Engineer: The target is acyl carrier protein from Pseudomonadota: MKAEQSEVVKIIHDANTQIDFDKLSPEIYLRDIGADSLDMMTILLGLQDKYGIEIPDEAVEKLNSVAAICDFINNT

The starting nanobody, numbered sequentially along its chain, is: QVQLQESGGGLVQAGGSLRLSCAASGSISSDAFMGWYRQAPGKQREFVAISNGRRTLYAGSVKGRFTISRDNAKNTVYLQMNSLEPEDTAVYYCNVIQNGRKYWGQGTQVTVSA

In silico complex, binder last:
Amino acid sequence: MKAEQSEVVKIIHDANTQIDFDKLSPEIYLRDIGADSLDMMTILLGLQDKYGIEIPDEAVEKLNSVAAICDFINNT
Amino acid sequence: QVQLQESGGGLVQAGGSLRLSCAASGSISSDAFMGWYRQAPGKQREFVAISNGRRTLYAGSVKGRFTISRDNAKNTVYLQMNSLEPEDTAVYYCNVIQNGRKYWGQGTQVTVSA
Repeated sequence: MKAEQSEVVKIIHDANTQIDFDKLSPEIYLRDIGADSLDMMTILLGLQDKYGIEIPDEAVEKLNSVAAICDFINNT
Repeated sequence: QVQLQESGGGLVQAGGSLRLSCAASGSISSDAFMGWYRQAPGKQREFVAISNGRRTLYAGSVKGRFTISRDNAKNTVYLQMNSLEPEDTAVYYCNVIQNGRKYWGQGTQVTVSA
């Protein structure tokens, strides 16, 4: 399955996060625009739900931006 | 507006089990995120488990020992805690996330003695 950046952005929207979506760009770190640890968990859960994958604990720290999320999913 | 009330905490010996319940008042959508966090004295609140009704995530330290479940008819989320260790001692907080809002309970104390 190939993840597109627009799909990942939608997942982040649907995760009910508190980030500043006006500042969202593919390379920006989500924590730099307001994501807290709860937001990261809701995003992870949404990614696993959408793509039917399990994201191992050691990979979680790599999922810091829309682009990084896409790269991870597309190389899994 | 959602109000959350945790119950089921208490004192238990290491190796024991407890089941926490979190009853929600108000309307909870079937795709709301519901979960558990915990905070030990002097530490930051840490993630335990979260569910969207279809999938779950667990903190690595509790995988295989803790199970989150939910009963949508009762607006209740549960945390079954098995093989408890003294390091699990904390106040456990329920949370719900829906419609761009985060709701937290008041917490229930879990104490695991050696």

Analyst: Every structure and outcome here is computed, and none comes from a binding measurement.

Engineer: What does N52F in CDR2 do?

Analyst: It is predicted to be severely damaging. The binder's Asn52 rests against target Leu45 and hydrogen-bonds to Asp49. Phenylalanine cannot form that bond and may be too bulky; no reliable binding mode emerges.

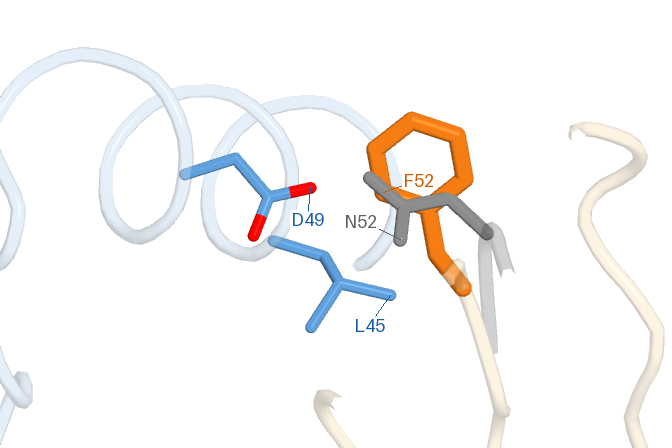
N52F beside target Leu45 and Asp49, with the old side chain gray, the new one orange and target residues blue. Throughout, dashed lines are the polar contacts of just the one model drawn; the text goes by what most predictions agree on, which may be fewer bonds.

Engineer: And I97V in CDR3?

Analyst: The modelled interface improves, making this variant the parent. Valine keeps isoleucine's contacts with target Asn16 and Leu38, while the binder's framework Tyr37 gains a hydrogen bond to target Ser37. The smaller side chain may let the surfaces settle closer.

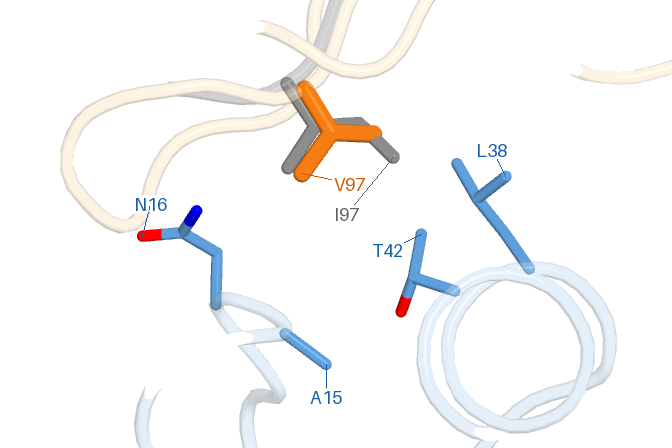
I97V with target Ala15, Asn16, Leu38 and Thr42.

Engineer: What about V97E at the same position?

Analyst: The modelled interface deteriorates sharply. Glutamate still meets target Asn16 but loses Leu38 and brings a negative charge near Asp39, which probably repels it. Binder Tyr37 also loses its hydrogen bonds to Ser37 and the Leu38 backbone. Val97 stays.

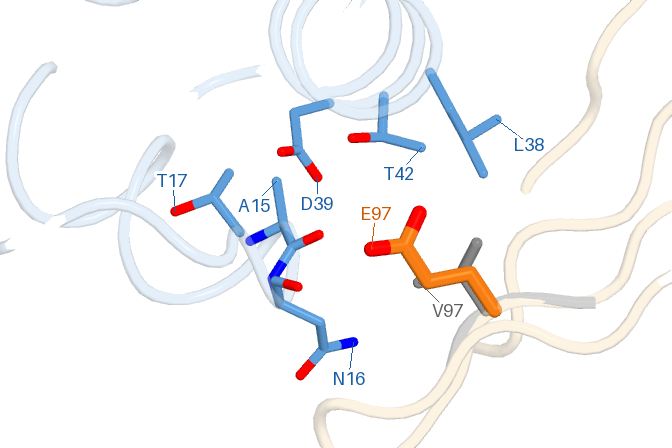
V97E with target Asn16, Leu38 and Asp39.

Engineer: How does F33Y in CDR1 fare?

Analyst: It is predicted to be tolerated, without gain. Both rings lie against target Ala15, Thr42 and Leu45, and the added hydroxyl finds no evident partner. The parent keeps Phe33.

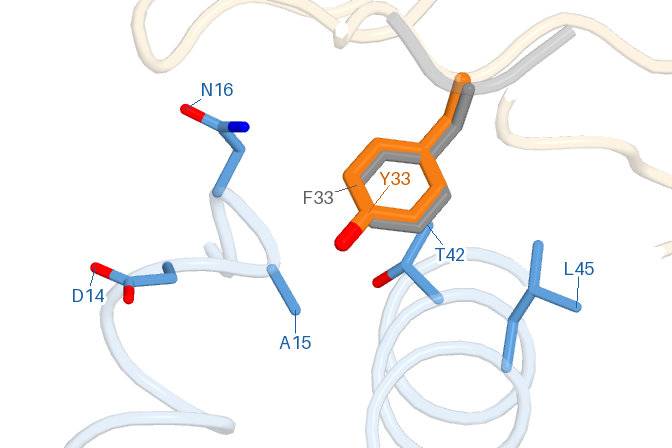
F33Y with target Ala15, Thr42 and Leu45.

Engineer: What follows from S51T in CDR2?

Analyst: The modelled interface is essentially unchanged, so Ser51 remains. Either residue only grazes target Leu45, leaving an extra methyl little to do.

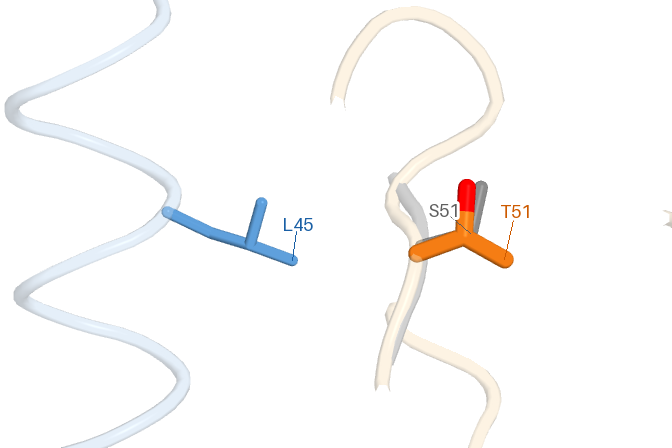
S51T near target Leu45.

Engineer: And R55S, further along that loop?

Analyst: The prediction is neutral, and the parent stands. Arginine lies along target Gln48, Asp49 and Gly52, whereas serine hydrogen-bonds to Asp49. That bond may offset the lost packing.

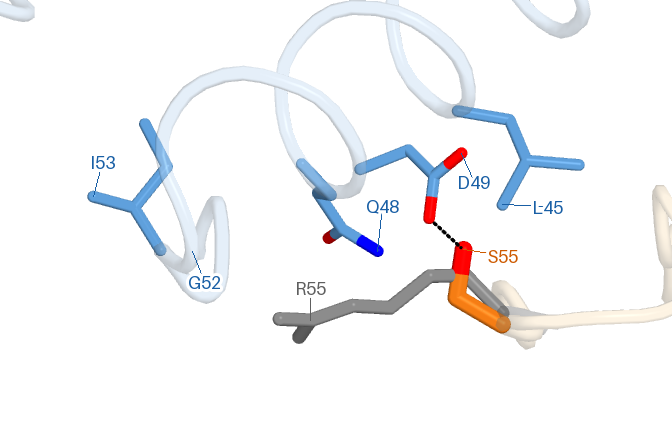
R55S with target Gln48, Asp49 and Gly52.

Engineer: What happens with R54G in CDR2 plus K102E in CDR3?

Analyst: Together they are predicted to be highly damaging and are dropped. In the parent, Arg54 forms a salt bridge with target Asp49, while Lys102 pairs with Asp36 and Asp39 and contacts Gln18 and Leu38. The variant has no dependable docked structure. Removing two positive charges and adding a negative one likely suits this acidic surface poorly, though the edits' shares cannot be separated.

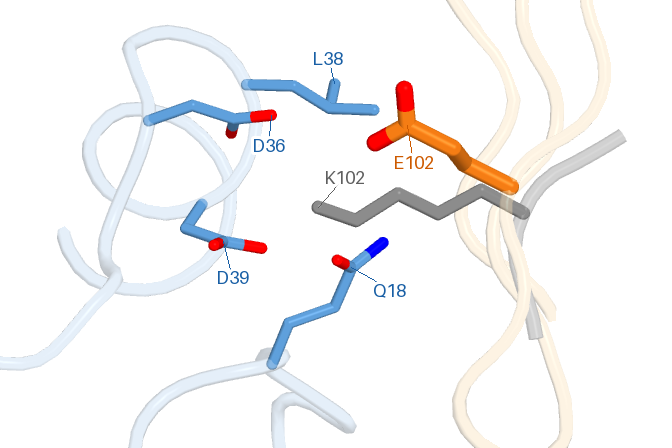
K102E with target Gln18, Asp36, Leu38 and Asp39.

Engineer: How about I50L in CDR2?

Analyst: This edit is predicted to be advantageous and enters the parent. Leucine keeps isoleucine's contacts with target Met41 and Leu45 and adds Thr42, while binder Leu57 now reaches Met41. Branching farther from the backbone seems to fit this hydrophobic helix face better.

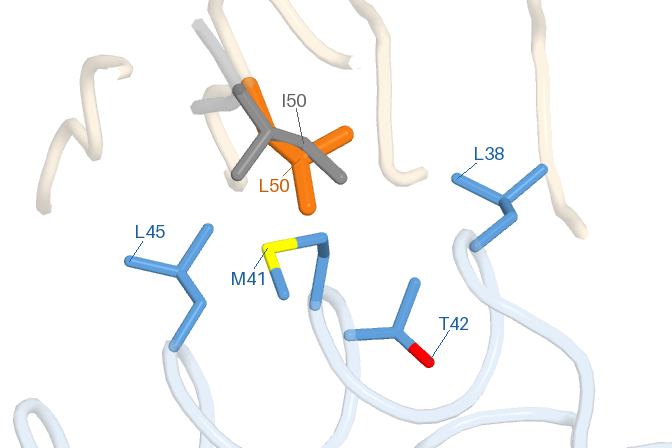
I50L with target Met41, Thr42 and Leu45.

Engineer: What do S51Y and R55N do together?

Analyst: They are predicted to be tolerated, with no advantage, and neither is kept. Tyr51, like serine, merely brushes target Leu45. In this parent, Arg55 lies along target Gln48, Asp49 and Gly52, bonds to the Gln48 backbone and pairs with Glu54. Asparagine trades all that for a hydrogen bond to Asp49, much as serine did.

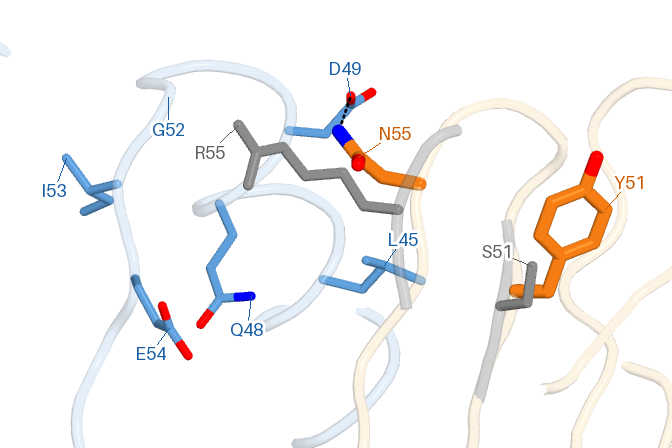
R55N and S51Y with target Leu45, Gln48, Asp49, Gly52 and Glu54.

Engineer: And R101Q in CDR3?

Analyst: The modelled interface holds steady, and Arg101 stays. Arginine has no consistent target contact, and glutamine only skims target Gln18. This charge apparently matters little without a partner.

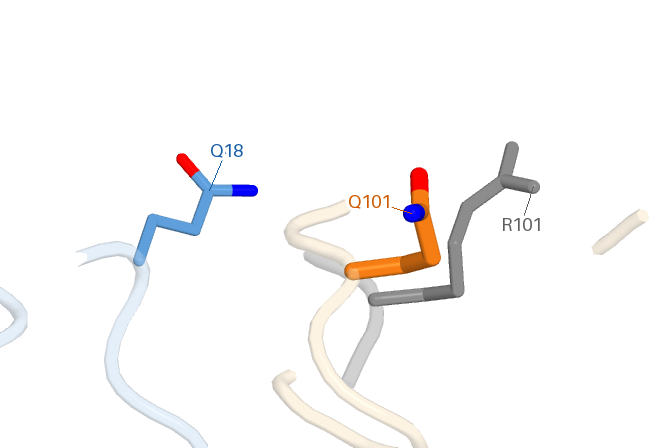
R101Q near target Gln18.

Engineer: What comes of T56V in CDR2?

Analyst: It makes no real difference to the prediction and is left out. Threonine grazes target Leu45 and Gln48, and valine only Leu45, probably too lightly for its greater hydrophobicity to help.

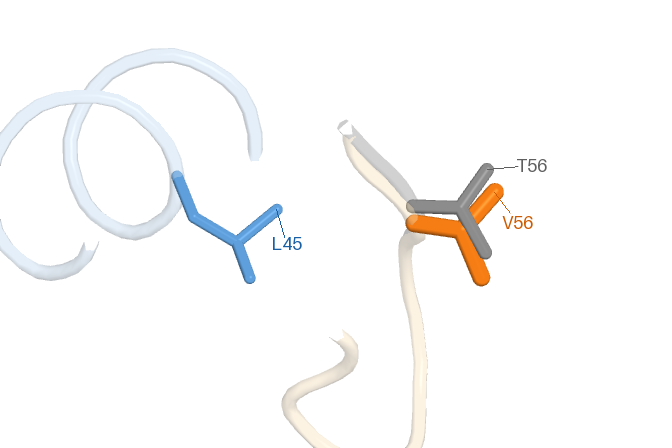
T56V near target Leu45.

Engineer: How does L50I combined with K102R turn out?

Analyst: The modelled interface deteriorates markedly, so the parent is retained. Ile50 gives up target Thr42, while Arg102 keeps lysine's salt bridges to Asp36 and Asp39 and contacts Leu38 and Gln18. Binder Tyr37 loses both hydrogen bonds, and binder Asn99 loses its backbone bond to target Asn16. The reversal at 50 probably costs something, and arginine's larger tip may shift neighbors, but this variant isolates neither.

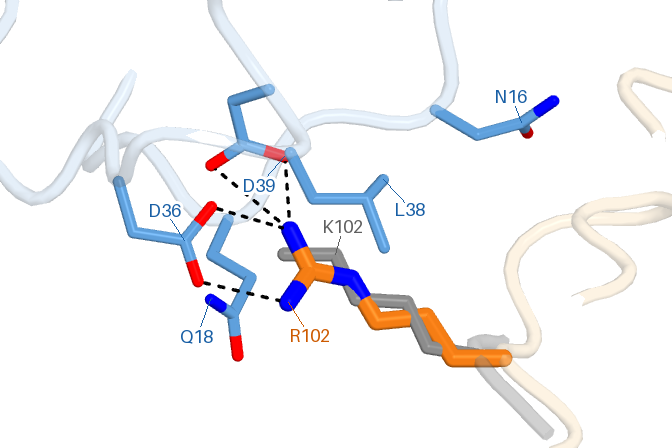
K102R with target Gln18, Asp36, Leu38 and Asp39.

Engineer: What about L57S in CDR2?

Analyst: The prediction is that it is very damaging, so Leu57 stays. Leucine sits against target Met41 and Leu44; with serine, the nanobody docks differently and this position meets Leu38 instead. That hydrophobic contact seems to help fix the binder's orientation.

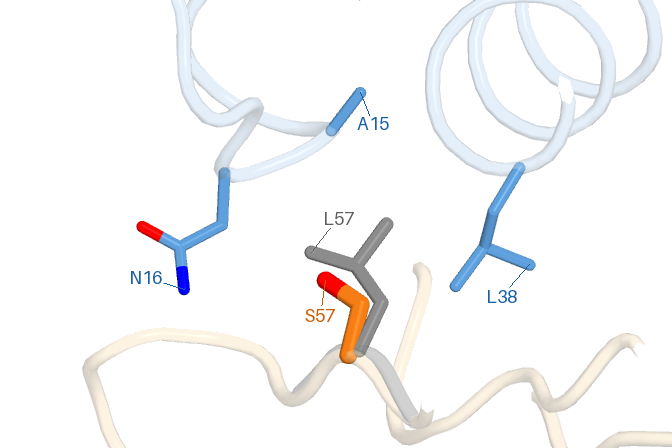
L57S with target Ala15, Asn16 and Leu38, the old binder superimposed on the new pose.

Engineer: And N99E with G100H, both in CDR3?

Analyst: The modelled interface improves, and the parent takes both. Each position keeps its backbone hydrogen bond to target Asn16. Where glycine had no side chain, His100 nestles against target His13, Asn16 and Phe21 and hydrogen-bonds to His13 and the Thr17 backbone, while its own backbone bonds to Gln18. Binder Val97 also reaches Thr42, and Lys102 gains a hydrogen bond to Gln18. The contacts suggest a role for histidine's polar ring, but neither edit appears alone, so the credit stays with the pair.

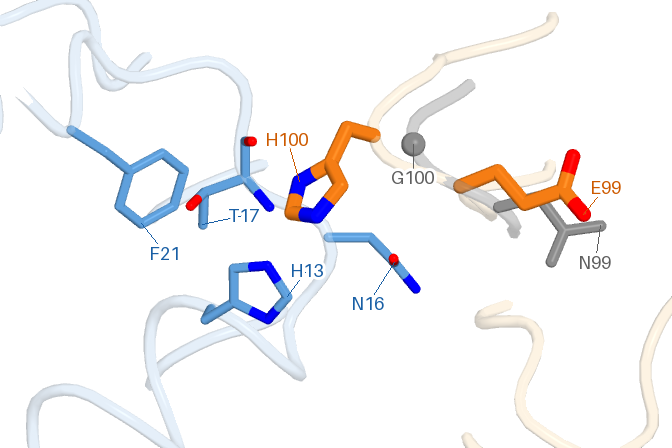
G100H and N99E with target His13, Asn16, Thr17 and Phe21.

Engineer: What is the effect of F33Y with L50F?

Analyst: The pair is predicted to be strongly damaging and is not adopted. Tyr33 loses target Ala15, while Phe50 keeps leucine's contacts and adds Leu38. Binder Thr56 gains a backbone bond to target Gln48, and Leu57 reaches Leu45. However, binder Asn52 loses Leu45 and Asp49, and framework Lys63 loses its salt bridge to target Asp57. F33Y alone is neutral in an earlier parent, so crowding by Phe50 is a plausible but unproven cause.

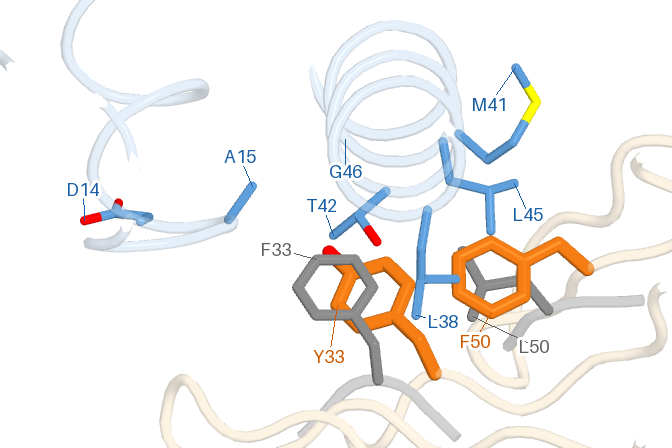
L50F and F33Y with target Ala15, Leu38, Met41, Thr42 and Leu45.

Engineer: And L50Y with the CDR3 edit N95Y?

Analyst: Here the modelled interface deteriorates badly, and the parent stands. Leu50 normally contacts target Met41, Thr42 and Leu45, and Asn95 contacts Leu38. With both tyrosines, no credible complex is predicted. The rings may overfill the interface, though either could be responsible.

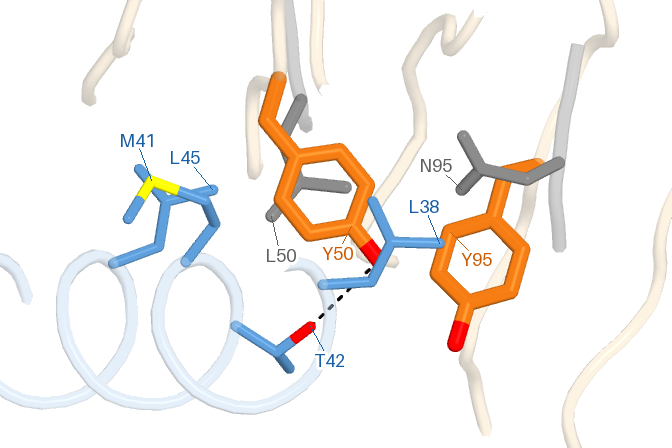
L50Y and N95Y with target Leu38, Met41, Thr42 and Leu45.

Engineer: Which design is best overall?

Analyst: The one carrying I50L, I97V, N99E and G100H. Its predicted interface is confident and far better than the starting one: QVQLQESGGGLVQAGGSLRLSCAASGSISSDAFMGWYRQAPGKQREFVALSNGRRTLYAGSVKGRFTISRDNAKNTVYLQMNSLEPEDTAVYYCNVVQEHRKYWGQGTQVTVSA

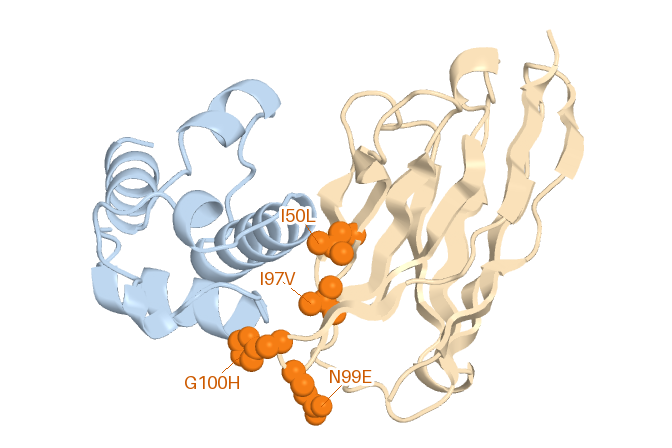
The final complex, with the target pale blue, the binder pale orange and side chains that differ from the start as orange spheres.

Engineer: So what does this target want from a binder?

Analyst: The predictions favor closely fitted hydrophobic side chains over the target's Leu38, Met41, Thr42, Leu44 and Leu45. On the binder, that means leucine at 50 and 57, valine at 97 and an aromatic ring at 33, supported by framework Tyr37, Phe47 and Trp104.

Around that core, they favor polar and positive partners for the target's acids: Asn52 and Arg54 for Asp49, Lys102 for Asp36 and Asp39, and Lys63 for Asp57. The binder's Glu99 and His100 together suit the stretch from target His13 to Phe21. Binder positions 51, 55, 56 and 101 accept the substitutions tried, without benefit.

The predictions argue against phenylalanine at 52, serine at 57 and negative charge near target Asp39. Judging from paired edits only, they also discourage aromatic rings at 50 and removing the positive charges at 54 and 102 together.